# Fitting a helical minibinder to an SCP2 domain

A methionine juts from a helix on our target, an SCP2 domain-containing protein from Bacillaceae. Around it lie a tyrosine, a lysine and a second methionine, with a loop and a patch of leucines nearby. The starting design, a 79-residue minibinder, laid two helices across this site.

Target: MAINFVDQSIDEIWEQITRMMNKHPDPHQDSECVYQFDLSGEINGTYQLILNKGRVSVEKGAPYNSECRIAMDFNEFKQLLFGCLNSTKAYMMGKIKVDGSLGLALKLEMLMKKYKDNYC

Starting binder: QRLRHQLRSELMQILLRLFEYFLRFFAEFASSSNGSSSSDEDQREILQAIMDAFMDILREFAESSDDSSSSFLRLLLQQ

A model of the two together, with the target as the first chain:
Amino acid sequence: MAINFVDQSIDEIWEQITRMMNKHPDPHQDSECVYQFDLSGEINGTYQLILNKGRVSVEKGAPYNSECRIAMDFNEFKQLLFGCLNSTKAYMMGKIKVDGSLGLALKLEMLMKKYKDNYC
Amino acid sequence: QRLRHQLRSELMQILLRLFEYFLRFFAEFASSSNGSSSSDEDQREILQAIMDAFMDILREFAESSDDSSSSFLRLLLQQ
Repeated sequence: MAINFVDQSIDEIWEQITRMMNKHPDPHQDSECVYQFDLSGEINGTYQLILNKGRVSVEKGAPYNSECRIAMDFNEFKQLLFGCLNSTKAYMMGKIKVDGSLGLALKLEMLMKKYKDNYC
Repeated sequence: QRLRHQLRSELMQILLRLFEYFLRFFAEFASSSNGSSSSDEDQREILQAIMDAFMDILREFAESSDDSSSSFLRLLLQQ
């Protein structure tokens, strides 16, 4: 029953993640923000994760202003969503770049780790 | 010698990013109007996570190199 996205497309990963986050909204119930992901590597593209007080959606591209924009390789992106990324180490190693709120990036990491620990 | 210079340069870049990360985090934290007592545990957890990440980076450098700089790092990390 573990989440496994090794062979899944980016759209399938986003669908599974958003379904889980909408099913269990308590960890992000008070959040209202837009995260942007500028992905490279196996997947090249821009996606936005929108948190609106317990509702979660994903948009391709950048239709909204974002408070936190993270540039990362697709492998680091999978680790983040799987709750396995140490974003502080990745930042210090130069593997990710964060524009905007660093605190929101850390909150997202902690959020995804809560989902890994509690609902996977 | 080339490897030693490269290791020194990479460590300096990591230290600069660590310092930048601290400055960005504390500037953002200082702009939020939250009670100091509730943020003390959060700040300690973050500091510990930053130190843990830095020590992990040092260990990776020590394991990936065979010269005298690597030997010094291995000795330091065994503390």

All structures and outcomes here come from computed predictions, not from measurements. A script chose the mutations, and each mutant was built on and compared with the best design so far. Residues numbered 88 or higher belong to the target, and the rest to the binder.

## I14V, Y21I, R24Y and I57F

On helix 1, I14 touched target M93, Y21 hydrogen-bonded to T88, and R24 hydrogen-bonded to Y91 and the backbone of V98 and G100. On helix 2, I57 lay against K89, M92 and M93.

This mutant was predicted to bind worse and was dropped. It had no reliable placement on the target, perhaps because the hydrogen bonds of Y21 and R24 were disturbed together.

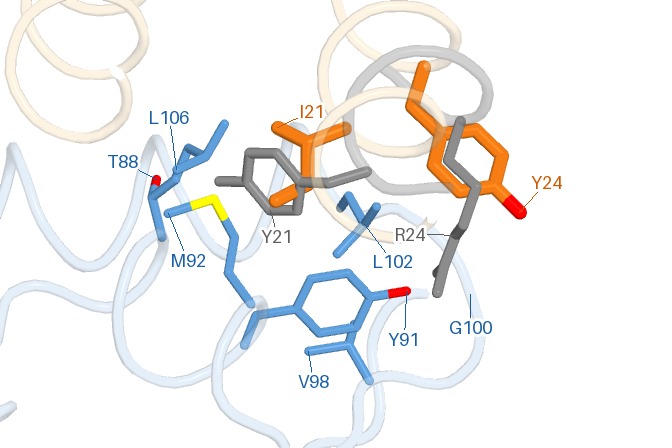
Y21I and R24Y near T88, Y91, V98 and G100, with old side chains gray, new ones orange and target residues blue. Dashes in these pictures mark polar contacts in a single prediction; the text follows the consensus of the predictions, so the two can differ.

## I14M, R24Y and I50Q

I14 rested on target M93 and I50 on T88, while R24 reached Y91, V98 and G100.

Predicted binding was weaker than that of the starting design, and the new contacts were uncertain. R24Y is a suspect, since tyrosine cannot donate hydrogen bonds in several directions as arginine can.

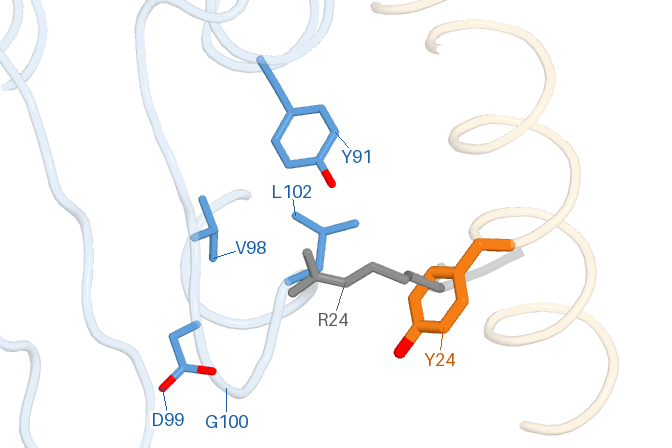
R24Y overlaid on the earlier pose, near target Y91, V98 and G100.

## R17Y, E28D, A53R and F54Y

R17 hydrogen-bonded to the backbone of target M92, and E28 to S101 and the backbone of L102 and G103. A53 sat against T88 and K89, and F54 grazed M92.

With these mutations, modelled binding appeared diminished, and no clear pose emerged. Aspartate may fall short of glutamate's partners, and arginine may crowd the space that alanine occupied.

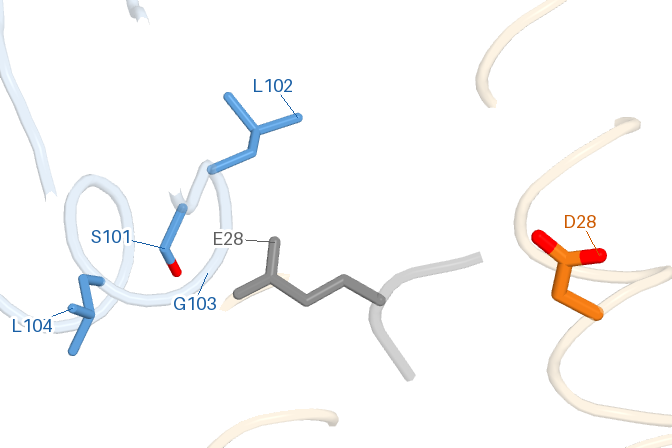
E28D overlaid on the earlier pose, near target S101, L102 and G103.

## R17Q, L18H, E20K and F54L

R17, L18 and, marginally, F54 all met target M92, while E20 hydrogen-bonded to Y91.

The mutant was expected to bind worse, and its position was unresolved. Lysine cannot accept a hydrogen bond as glutamate does, though the changes around M92 could matter as much.

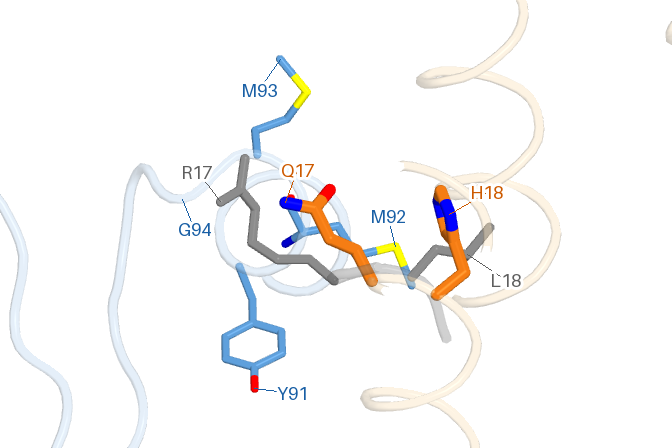
R17Q and L18H beside target Y91, M92, M93 and G94.

## L16R and F25L

Both positions lie on helix 1, where L16 had no lasting target contact and F25 leaned on L106.

Computed binding was stronger than that of the starting design, so both mutations were carried forward. L25 touched L102 as well as L106, although I50 lost its contact with T88. R16 had no steady partner, so the likelier explanation is that leucine fitted the leucine patch better than a flat ring did.

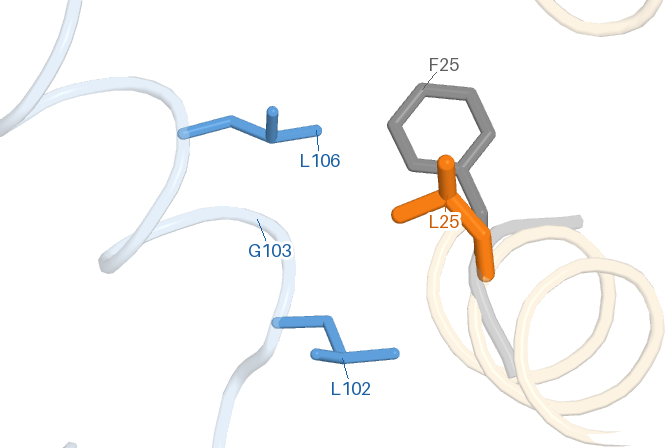
F25L beside target L102, G103 and L106.

## R17Q, Y21V, L25I and E60A

R17 held the backbone of target M92, Y21 covered T88, Y91 and L102, and L25 met the leucine patch. E60, on helix 2, formed a salt bridge with K89.

In their presence, predicted binding appeared reduced, with no dependable pose. Alanine cannot form the salt bridge, and valine may be too short to fill in for Y21.

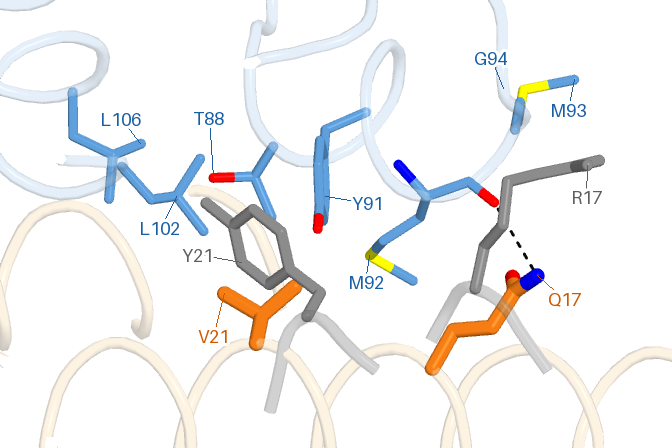
Y21V and R17Q near target T88, Y91, M92 and L102.

## R17N, F54L, D56E and I57R

R17 and F54 bordered target M92, D56 touched K89, and I57 spanned K89, M92 and M93.

The prediction was that this mutant binds worse. Its contacts could not be established, but I57R plausibly put a positive charge between a lysine and nonpolar methionines.

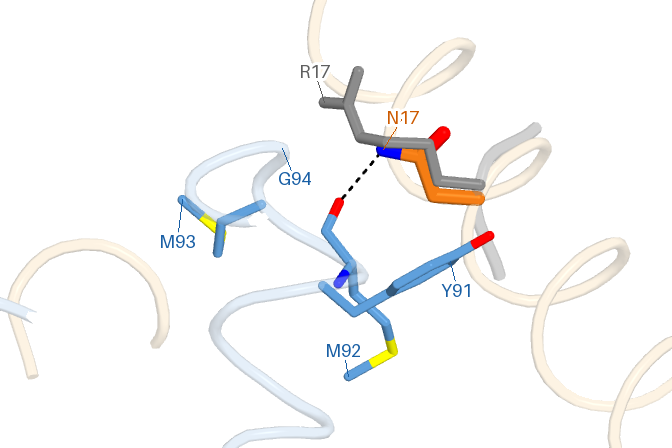
R17N beside target Y91, M92, M93 and G94.

## L18Y and F61Y

L18 lay against target M92, while F61, on helix 2, had no consistent contact.

Predicted binding was on par with that of the best design so far, and neither mutation was kept. Y18 still met M92, and Y61 only brushed M93. The ring at 18 apparently did leucine's job without adding much.

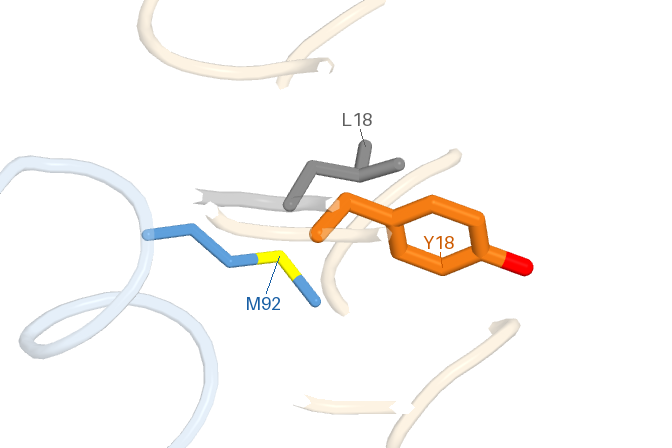
L18Y beside target M92.

## R17Y, Y21M and R24I

These residues lined one face of helix 1. All contacted target Y91, and they also hydrogen-bonded to M92, T88 and the V98–G100 stretch, respectively.

With this trio, modelled binding appeared greatly diminished, and the pose was unclear. Isoleucine has no side-chain donors to replace those of R24, which probably contributed.

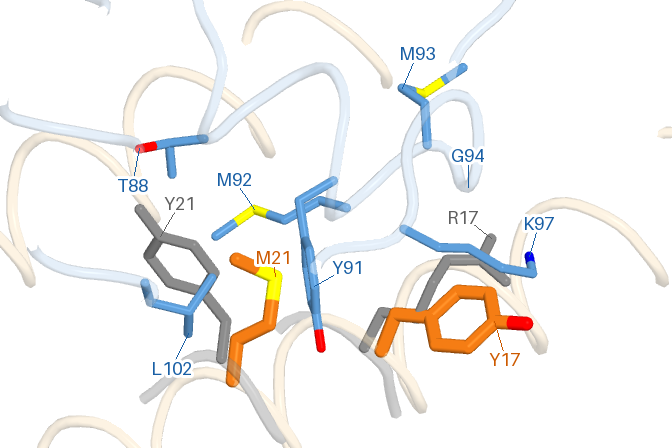
R17Y and Y21M overlaid on the earlier pose, near target T88, Y91 and M92.

## L18E and A49H

L18 contacted target M92, and A49, on helix 2, just reached T88.

This mutant was predicted to bind far worse and could not be placed reliably. Burying a charge against methionine may be costly, although the larger histidine could also have crowded T88.

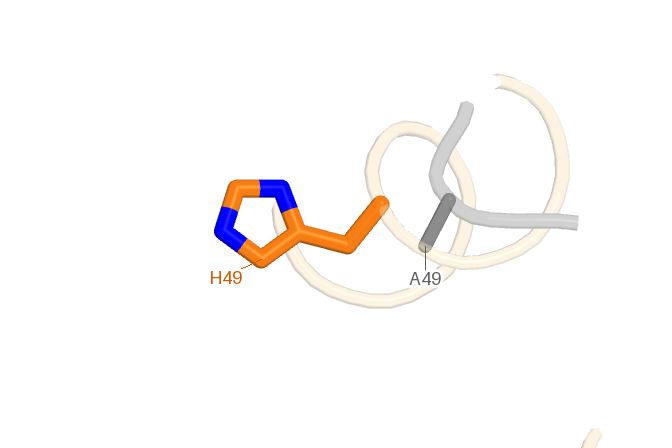
A49H overlaid on the earlier pose, with no target residue close enough to draw.

## L18W and E28L

L18 sat on target M92, while E28 hydrogen-bonded to S101, L102 and G103, where a loop turns into a helix.

Computed binding was weaker than that of the best design so far, with no settled pose. Glutamate suits the free backbone NH groups at the start of a helix, and leucine would presumably leave them unsatisfied. Tryptophan's share is unknown.

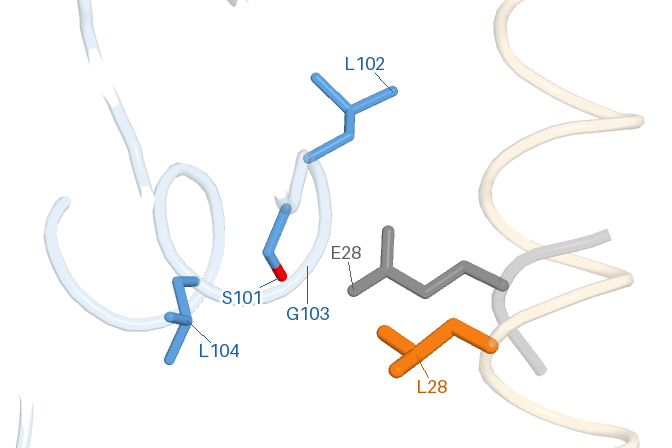
E28L beside target S101, L102, G103 and L104.

## L18R and E60D

L18 made a nonpolar contact with target M92, and E60 paired with K89.

With these changes, predicted binding appeared sharply reduced, leaving no trustworthy contacts. As with L18E, charge beside M92 is a possible cause, and the shorter aspartate may also have strained the salt bridge.

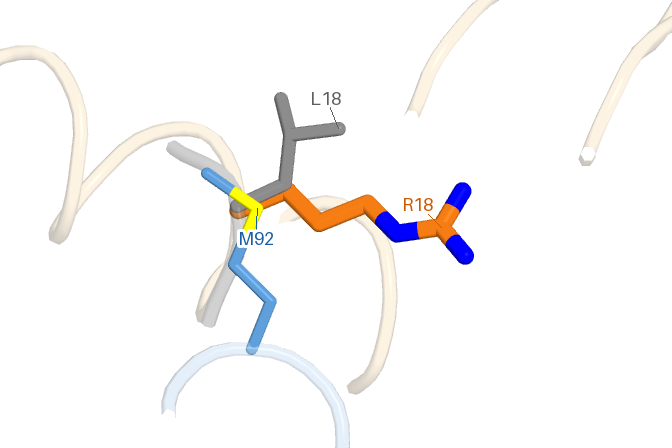
L18R beside target M92.

## I14R, R24P, L25V and E60D

I14 touched target M92 and M93, R24 held Y91, V98 and G100, L25 met L102 and L106, and E60 paired with K89.

The mutant was expected to bind far worse, and no convincing complex emerged. Proline removes arginine's hydrogen-bonding group and may also distort helix 1, though the other mutations could share the blame.

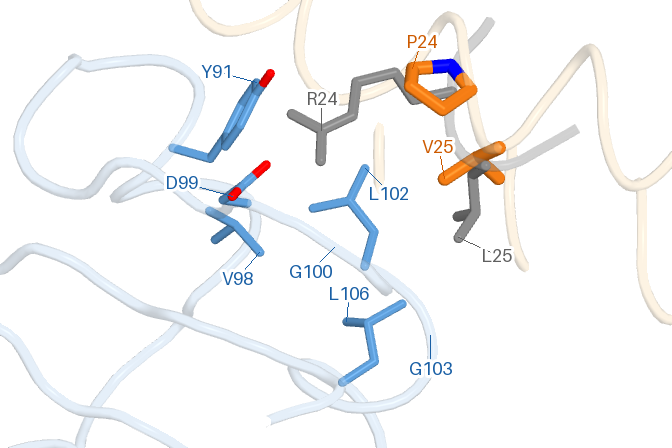
R24P and L25V overlaid on the earlier pose, near target Y91, G100, L102 and L106.

## R17E, L18Y and E60Q

R17 lay along target Y91, M92 and G94, L18 touched M92, and E60 bridged to K89.

Predicted binding was weaker than that of the best design so far, with uncertain geometry. L18Y had been tolerated earlier, so suspicion falls on E17, which cannot donate a side-chain hydrogen bond to M92, and on the loss of E60's charge.

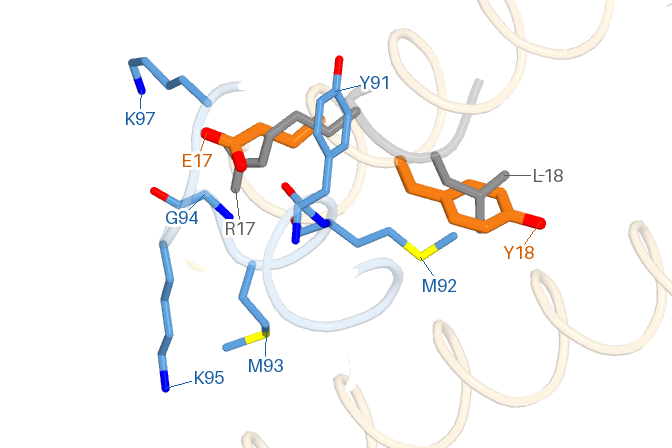
R17E and L18Y overlaid on the earlier pose, near target Y91, M92 and G94.

## H5P, I14Y, R17N and Y21M

H5 had no stable target contact. I14 touched M92 and M93, R17 hydrogen-bonded to the M92 backbone, and Y21 hydrogen-bonded to T88.

With this set, modelled binding appeared enhanced, and all four mutations were kept. P5 stayed out of the interface, Y14 covered both methionines, and N17 preserved the backbone bond. M21 gave up the bond to T88 but nestled against T88, Y91, L102 and now L106, so flexible nonpolar packing may have repaid the loss. R17N and Y21M had each appeared in losing mutants, a reminder that a group's result need not apply to each member.

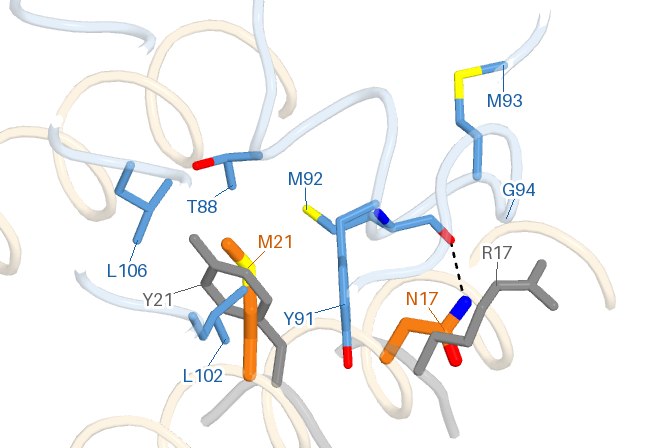
Y21M and R17N near target T88, Y91, M92, L102 and L106.

## L18G, Q43M and E45R

L18 rested on target M92. On helix 2, Q43 had no regular partner and E45 touched M110.

This mutant was predicted to bind far better, and all three mutations were carried forward. G18 only skimmed M92, and neither M43 nor R45 made steady contact. Elsewhere, I50 gained contact with M92, and A53 and D56 with K89. Y14 left M92, I46 left L106, and D42 lost a salt bridge to K107.

Removing the leucine side chain may have let helix 2 settle differently around M92. However, no mutation was tested alone, and the contacts do not fully explain so large a gain.

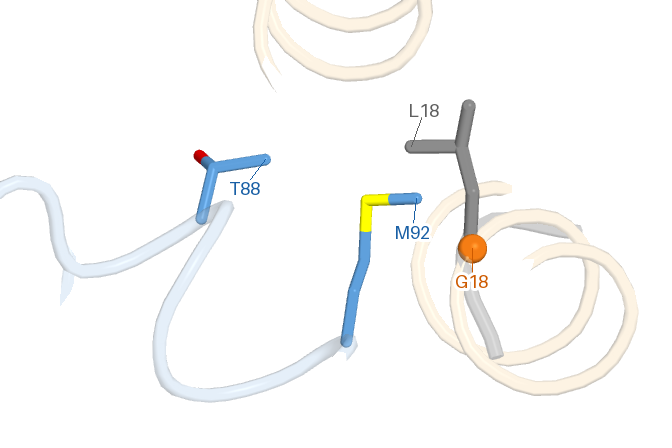
L18G near target T88 and M92.

## E20N, E28M, I50L and A53G

E20 hydrogen-bonded to target Y91, and E28 to S101, L102 and G103. I50 touched M92, and A53 sat against T88 and K89.

Computed binding was far weaker than that of the best design so far, with no credible pose. Replacing both glutamates likely cost hydrogen bonds, and glycine may have loosened helix 2.

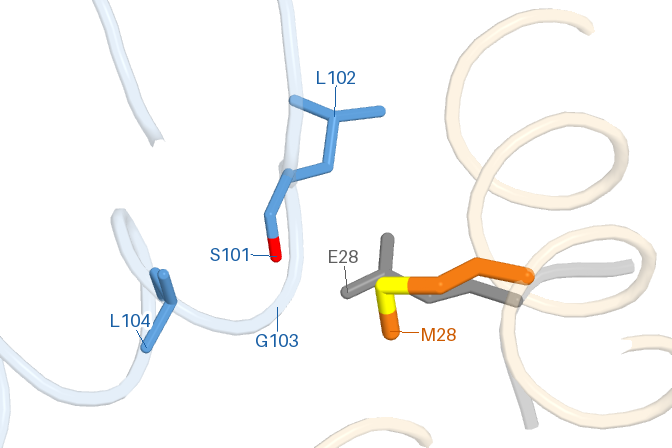
E28M beside target S101, L102, G103 and L104.

## What this target wants from a binder

The best design overall carried H5P, I14Y, L16R, R17N, L18G, Y21M, F25L, Q43M and E45R. It had a confidently modelled interface and was predicted to bind far better than the start.

Final binder: QRLRPQLRSELMQYLRNGFEMFLRLFAEFASSSNGSSSSDEDMRRILQAIMDAFMDILREFAESSDDSSSSFLRLLLQQ

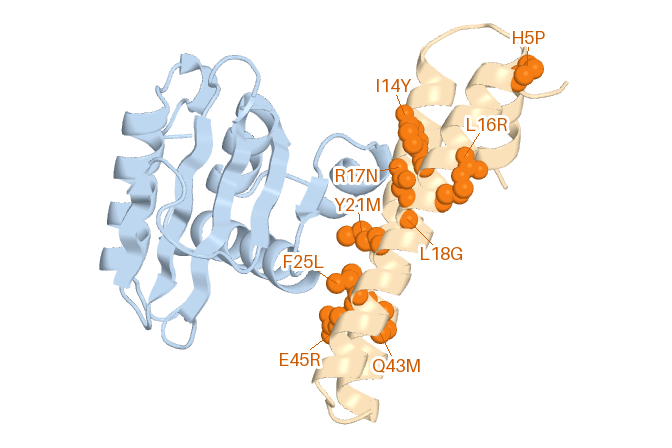
The final complex, with the target pale blue, the binder pale orange and side chains that differ from the start as orange spheres.

The predictions favor polar anchors along helix 1: a donor such as N17 for the backbone of target M92, E20 for Y91, R24 for Y91, V98 and G100, and E28 for S101 through G103. Every mutant that replaced E20, R24 or E28 fared worse, though always alongside other changes.

Around those anchors, they favor nonpolar packing, with M21 and L25 on the leucine patch, Y14 and I57 on M93, and I50 and F54 on M92, where glycine at 18 may make room. Target K89 was best met by a small A53, by D56 and by a salt bridge from E60.

The predictions argue against charge at positions 18 or 57, proline at 24, and shortening or neutralizing the glutamates at 28 and 60.